Nanobody design against a HigB family toxin

The target was a type II toxin-antitoxin system HigB family toxin from Verrucomicrobiota.

Target sequence: MVLIVRLIKRSTLREYATRFPKAVRPLDDWARLAVSGAWQNFVETRRMFPHADQIKVKSGRTVTIFNVCGNDFRLITAIHYDKQKIFVLNFLTHAEYSRNTWKNRR

Starting nanobody, numbered sequentially along the chain: QVQLVESGGGLVQAGGSLRLSCAASGSSISDYSMGWYRQAPGKQRDFLAVILTSGGANYADSVKGRFTISRDNAKNTAYLQMNSLKVEDTAVYYCAAYEVFSDEPDYWGQGTQVTVSS

Here is the predicted structure of the unmutated complex.
């Protein structure tokens, strides 16, 4: 059997869901769609997840941010479209996301 | 733990349609995302479609527009409606179920043969 897209640090999604049980099904739905999506670029990603944002951080690296449970949470990822890999980096409440300094460091 | 049994395969002419069924037992499919895969001789098993517990679905590009995955939780059954069949669709078709947060299906059916003749 061949995976379409690899999720790196997938076990972290289970940790997030343990901390925030309301996110179990939304995170599983996200992961299922992400693995099966075979996105080639951000346009395709946003077609599936219309509220996704793409932010370039100060290191020059690009992160893609997904809303989970409406506005309650942000799932922070890095998507390598050429290698069909998605790295799960962080899962933040709305408040944590709003306080992060990455915007100030650009 | 869930057991899956596919049915509905057979011989069909190109351009025709088939509906595959995946009957589940041991557990309710309402707790699982369900998928369909296929494997042609000498090839790897290919993803075709997934249907989420919420009812959302996604498809491999090769079948998008021709195949439709669905579920009937009351009958504990998932389906794959296959239209506009091509000789290239000839394969063994497998039903699958995913545990929460699994990368790959945790449960598989035995498979059902679909043969498309021109």
């Amino acid at each position: 059997m061949v995976l379409i897209v690899r999720l790196i640090k997938r076990s972290t999604l289970r940790e997030y869901a343990t901390r925030f049980p309301k996110a179990v099904r939304p995170l599983d739905d996200w992961a299922r769609l992400a693995v099966s999506g075979a996105w080639q670029n951000f346009v395709e990603t946003r077609r599936m997840f219309p509220h996704a944002d793409q932010i370039k951080v100060k290191s020059g690296r690009t992160v893609t941010i997904f809303n989970v449970c409406g506005n309650d949470f942000r799932l922070i990822t890095a998507i390598h479209y050429d290698k069909q890999k998605i790295f799960v980096l962080n899962f933040l409440t709305h408040a944590e996301y709003s306080r992060n300094t990455w915007k100030n460091r650009r | 733990q869930v057991q899956l049994v596919e049915s509905g395969g057979g011989l069909v002419q190109a351009g025709g349609s088939l509906r595959l069924s995946c009957a589940a037992s041991g557990s309710s499919i309402s707790d699982y995302s369900m998928g369909w895969y296929r494997q042609a001789p000498g090839k790897q098993r290919d993803f075709l479609a997934v249907i989420l517990t919420s009812g959302g679905a996604n498809y491999a590009d090769s079948v998008k527009g021709r195949f439709t995955i669905s579920r009937d939780n009351a009958k504990n059954t998932a389906y794959l409606q296959m239209n506009s069949l091509k000789v290239e669709d000839t394969a063994v078709y497998y039903c699958a179920a995913y545990e929460v947060f699994s990368d790959e299906p945790d449960y598989w059916g035995q498979g059902t043969q679909v043969t498309v003749s021109s």

All structures and outcomes here are model predictions, untested by experiment.

Round 1 tried E99R+D103Q in the binder's CDR3. E99 had a backbone hydrogen bond to target R32, and D103 a salt bridge with target R10. Predicted binding was stronger, and this design became the incumbent. R99 kept the backbone bond, while Q103 traded the salt bridge for a hydrogen bond to the target's L7 backbone and contact with L7 and V35. That new seat, or the removal of negative charge, may have helped, but neither change was tested alone.

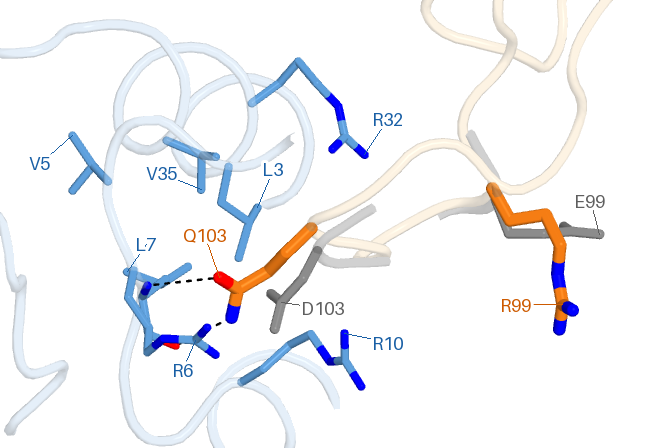
E99R+D103Q near target L7, R10, R32 and V35, with old side chains gray, new ones orange and target residues blue. Only one of the repeated predictions is pictured each time, with dashes for its possible hydrogen bonds; a bond that most other predictions lack is treated as absent in the text.

Round 2 made S54N in CDR2, where the serine hydrogen-bonded to target D29. The predicted effect was negative. Asparagine also bonded to D29, so the contacts did not explain the loss.

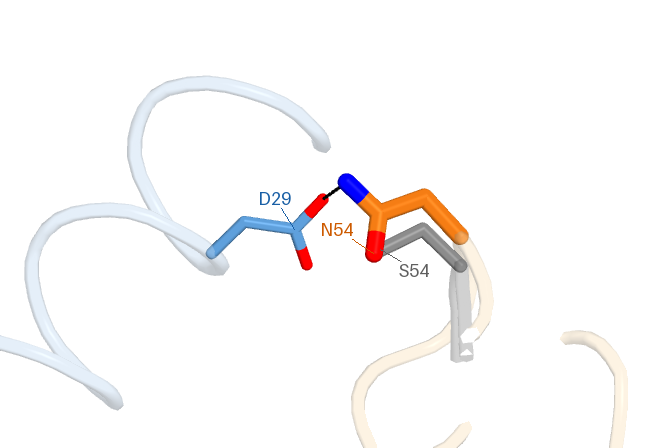
S54N beside target D29.

Round 3 combined S54T+Y98L, replacing that same serine and a CDR3 tyrosine that lay against target R32. The pair came out far behind in the prediction. The model could not place the binder reliably, leaving no contacts to read and no way to divide the blame.

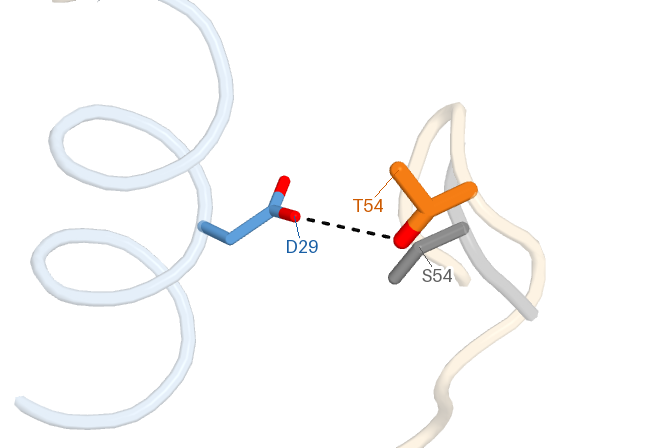
S54T with target D29.

Round 4 tested Y98Q+F101S. Y98 rested on target R32, while F101 in CDR3 nestled among target L13, R14, A17, V24, L27 and D28, its backbone bonded to D28. Predicted binding was much weaker. No dependable complex emerged. A small polar serine would probably leave the largely nonpolar pocket around F101 unfilled, though Y98Q may have contributed.

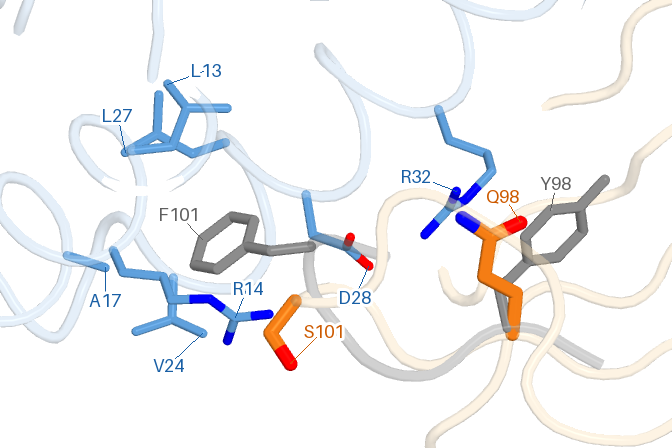
Y98Q+F101S laid onto the incumbent's pose, with target L13, R14, A17, V24, L27, D28 and R32.

Round 5 made T53S in CDR2, where threonine only grazed target R25 and D29. The prediction was essentially unchanged. Serine formed a hydrogen bond to R25, apparently worth little on its own.

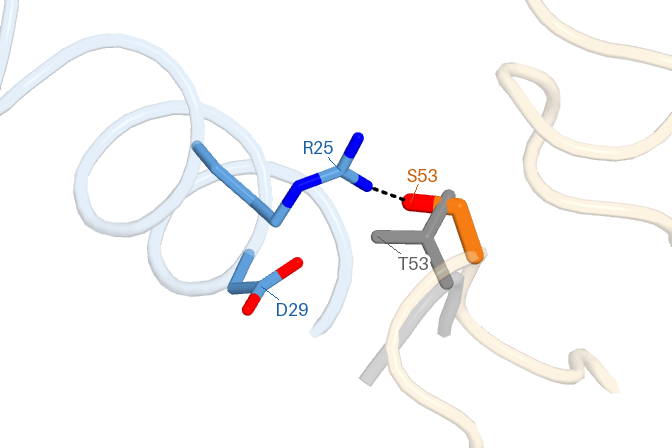
T53S near target R25 and D29.

Round 6 tried E104L at a CDR3 position with no lasting target contact. It came out level in the prediction. Leucine found no steady partner either, suggesting that the position lay outside the interface. Elsewhere, binder T53 gained a hydrogen bond to target R25.

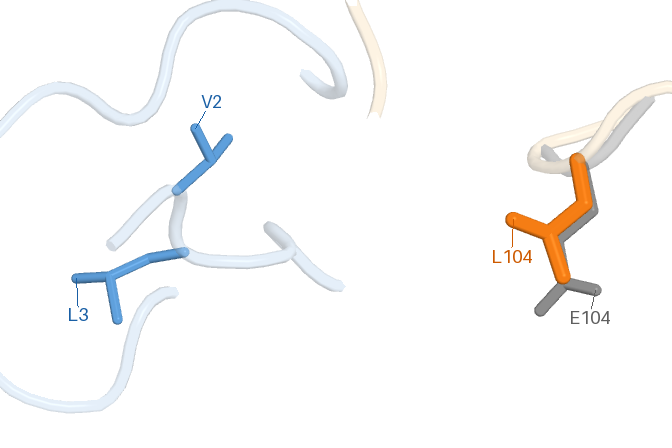
E104L with target V2 and L3.

Round 7 introduced T53Y, again replacing the threonine that brushed target R25 and D29. The predicted effect was positive, and the incumbent now carried E99R+D103Q+T53Y. Tyrosine lay across target R25, D28 and D29 and made a backbone hydrogen bond to D29. Its broad ring probably covered helix surface that threonine and serine could not reach.

Other binder contacts shifted too. The S30 backbone bonded to target R25, S54 switched from its side chain to its backbone to hold D29, and N58 met L33. Target S36 lost its contact with binder F47 and its backbone bond with N58.

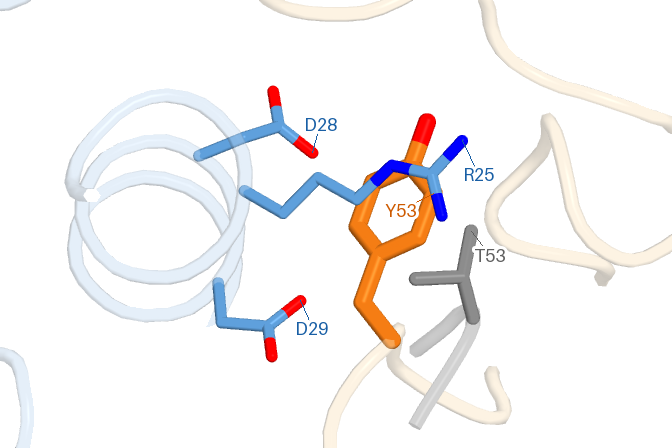
T53Y with target R25, D28 and D29.

Round 8 made F101K alone. The phenylalanine occupied the pocket between target L13, R14, A17, V24, L27 and D28, with backbone bonds to R10 and D28. Predicted binding became far weaker. The binder had no convincing placement. Lysine lacks the flat ring and would bring positive charge into a greasy site beside R14, a likely mismatch.

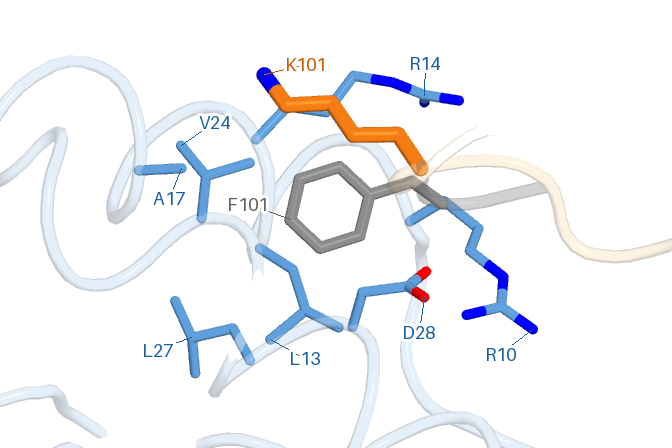
F101K laid onto the incumbent's pose, among target R10, L13, R14, A17, V24, L27 and D28.

Round 9 paired Y53N+V100W. Y53 covered target R25, D28 and D29, and V100 in CDR3 touched V24 and D28. This variant fell behind in the prediction. N53 only hydrogen-bonded to R25, while W100 touched V24, R25 and D28. Binder S30 and S54 lost their backbone bonds and D31 its salt bridge with R25, while framework Q44 and F47 picked up contacts. Losing the tyrosine's coverage was a plausible cause, although the bulky tryptophan could also have shifted the binder.

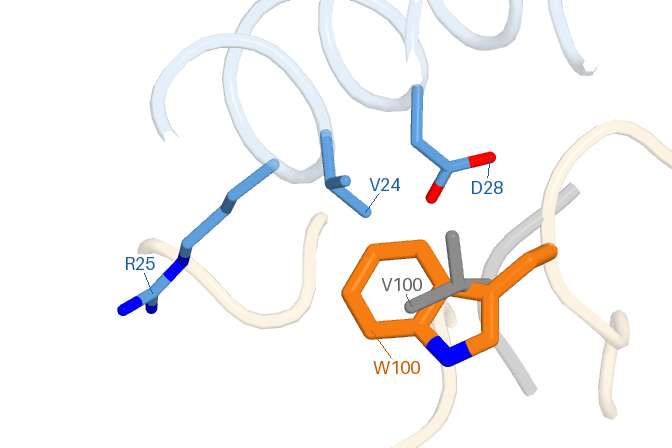
V100W near target V24, R25 and D28.

Round 10 tested S33E in CDR1, where serine sat against target R32. Predicted binding stayed about the same. Glutamate formed a salt bridge with R32 and a hydrogen bond to the D29 backbone, but also came close to the negative charges of D28 and D29. Attraction and repulsion may have cancelled.

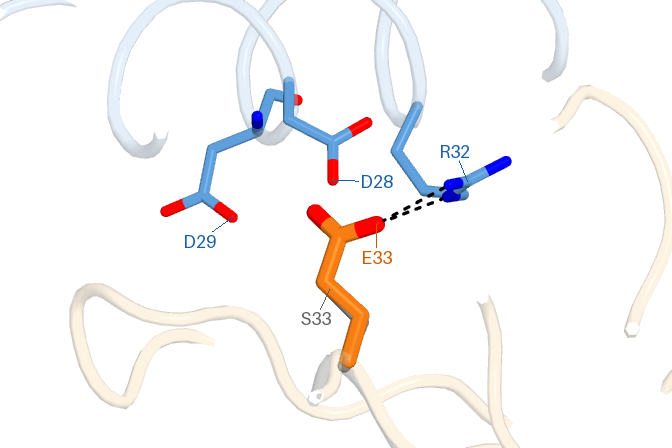
S33E among target D28, D29 and R32.

Round 11 brought L52I+Y98R. L52 in CDR2 contacted target D29, R32 and L33, and Y98 leaned on R32. The prediction gave weaker binding. Isoleucine kept the same partners, while R98 placed its positive charge next to R32. Binder N58 lost target L33, though Y37, F47 and S54 gained contacts. Repulsion between the arginines was a reasonable suspect, but isoleucine's different shape could not be excluded.

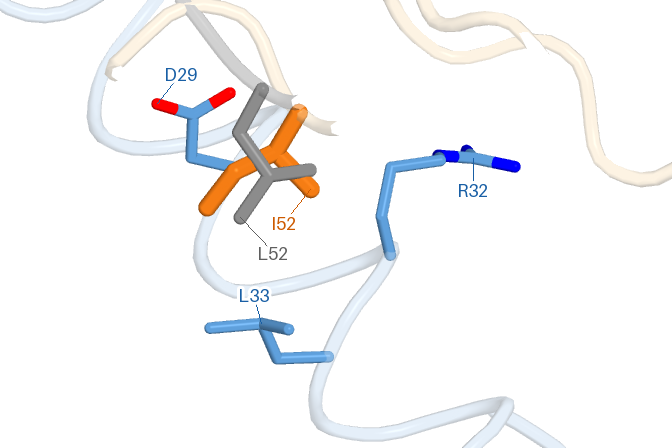
L52I beside target D29, R32 and L33.

Round 12 tried Y53T+Y98E, replacing the tyrosine over target R25, D28 and D29 and the one against R32. The predicted effect was strongly negative. The model settled on no trustworthy arrangement. Reversing the round 7 change presumably cost something, but earlier designs had docked with T53, which suggested that glutamate was a poor substitute at 98 despite a charge opposite to R32.

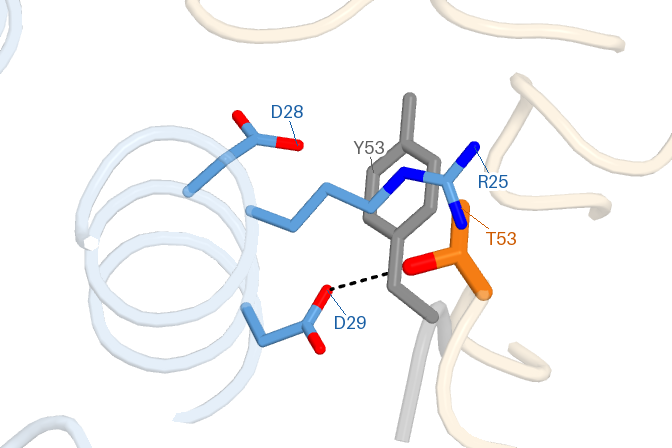
Y53T with target R25, D28 and D29.

Round 13 combined Y98L+F101H, changing the ring against target R32 and the ring in the pocket. It came out behind in the prediction. L98 still touched R32. H101 contacted R14, L27 and D28 and hydrogen-bonded to the V24 backbone, but lost L13 and A17, and its own backbone bond moved from R10 to R14. Binder S33 and R99 gained bonds to R32. The smaller, more polar ring probably filled the pocket less well, though the leucine's share remained unknown.

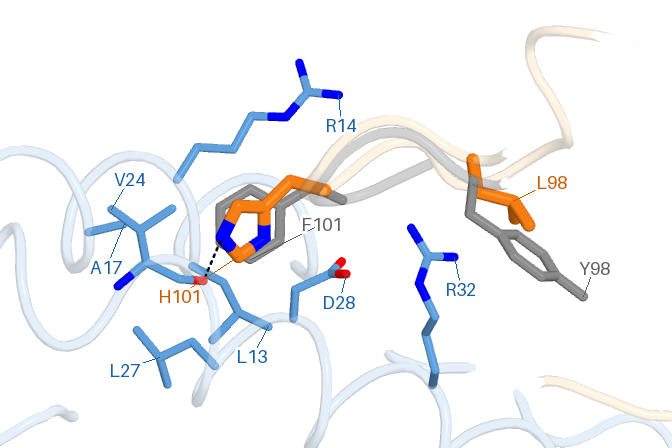
Y98L+F101H with target L13, R14, A17, V24, L27, D28 and R32.

Round 14 made V50D in CDR2, where valine had only glancing contact with target R32. Predicted binding weakened. Aspartate pressed against R32 without forming a salt bridge. Binder S33 and S54 gained hydrogen bonds, while N58 lost target L33. Partly burying a charge without a well-placed partner may have outweighed the new bonds.

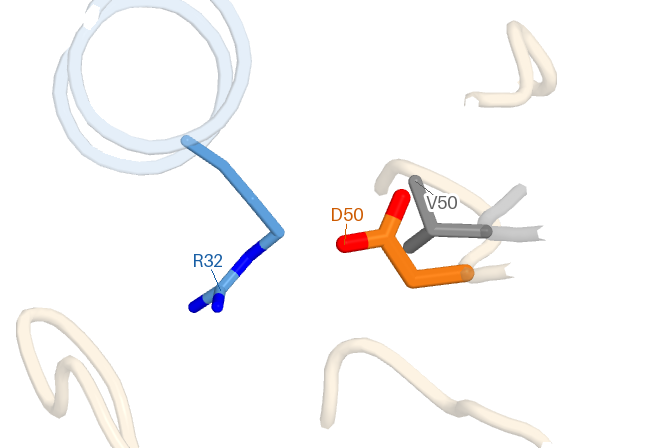
V50D next to target R32.

Round 15 tested S30Y in CDR1, where the serine's backbone bonded to target R25. The predicted effect was neutral. Tyrosine kept that bond and added side-chain contact and another hydrogen bond with R25. The contacts did not explain why this brought no gain.

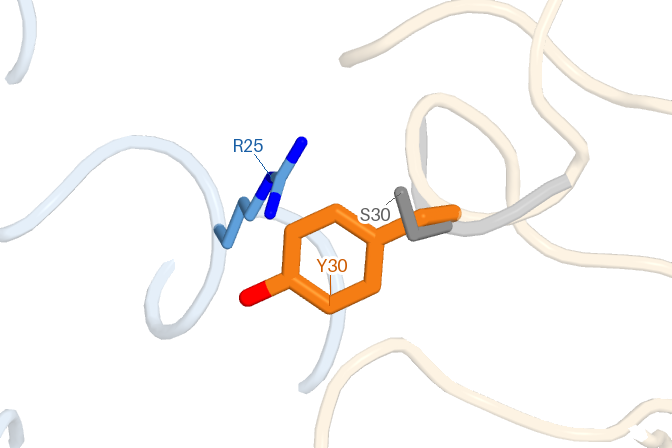
S30Y beside target R25.

Round 16 tried S102L in CDR3, where the serine's backbone bonded to target R32. The variant finished far behind in the prediction. No credible docking was found. Leucine may have been too large for this spot, disturbing the loop that presents F101.

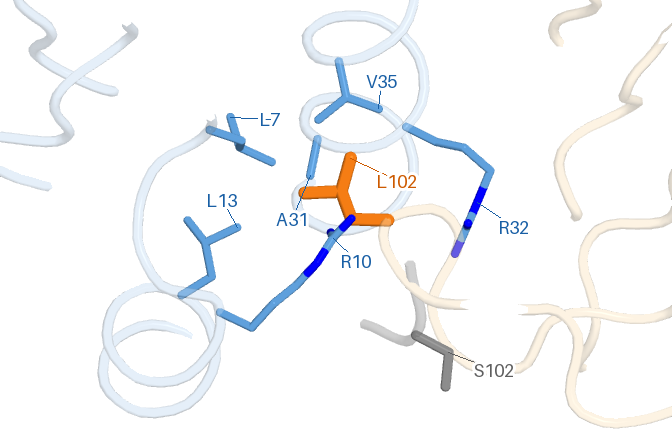
S102L laid onto the incumbent's pose, near target L7, R10, L13, A31, R32 and V35.

The best design overall was the round 7 incumbent, E99R+D103Q+T53Y. It came out far ahead of the start in the prediction, with moderate confidence in its modelled interface.

Final sequence: QVQLVESGGGLVQAGGSLRLSCAASGSSISDYSMGWYRQAPGKQRDFLAVILYSGGANYADSVKGRFTISRDNAKNTAYLQMNSLKVEDTAVYYCAAYRVFSQEPDYWGQGTQVTVSS

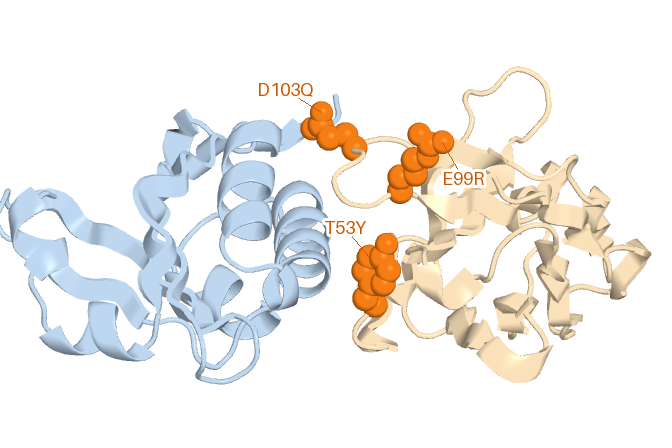
The final complex, with the target pale blue, the binder pale orange and side chains that differ from the start as orange spheres.

On this helical face of the target, the predictions favor aromatic coverage. Binder position 101 did best with phenylalanine in the pocket formed by target L13, R14, A17, V24, L27 and D28, and position 53 with tyrosine across R25, D28 and D29. They also favor keeping binder Y98 against target R32: every variant replacing it did worse, although each carried a second change. Binder L52, V100, D31 and N58 supplied supporting contacts, small serines were preferred at 54 and 102, and R99 with Q103 was favored as a pair.

The predictions argue against polar or charged side chains at 101, leucine at 102 and aspartate at 50. Extra hydrogen bonds to target R25 brought no predicted benefit by themselves. Nor did any charge placed near target R32, where an added base meets a like charge and an added acid risks meeting D28 and D29.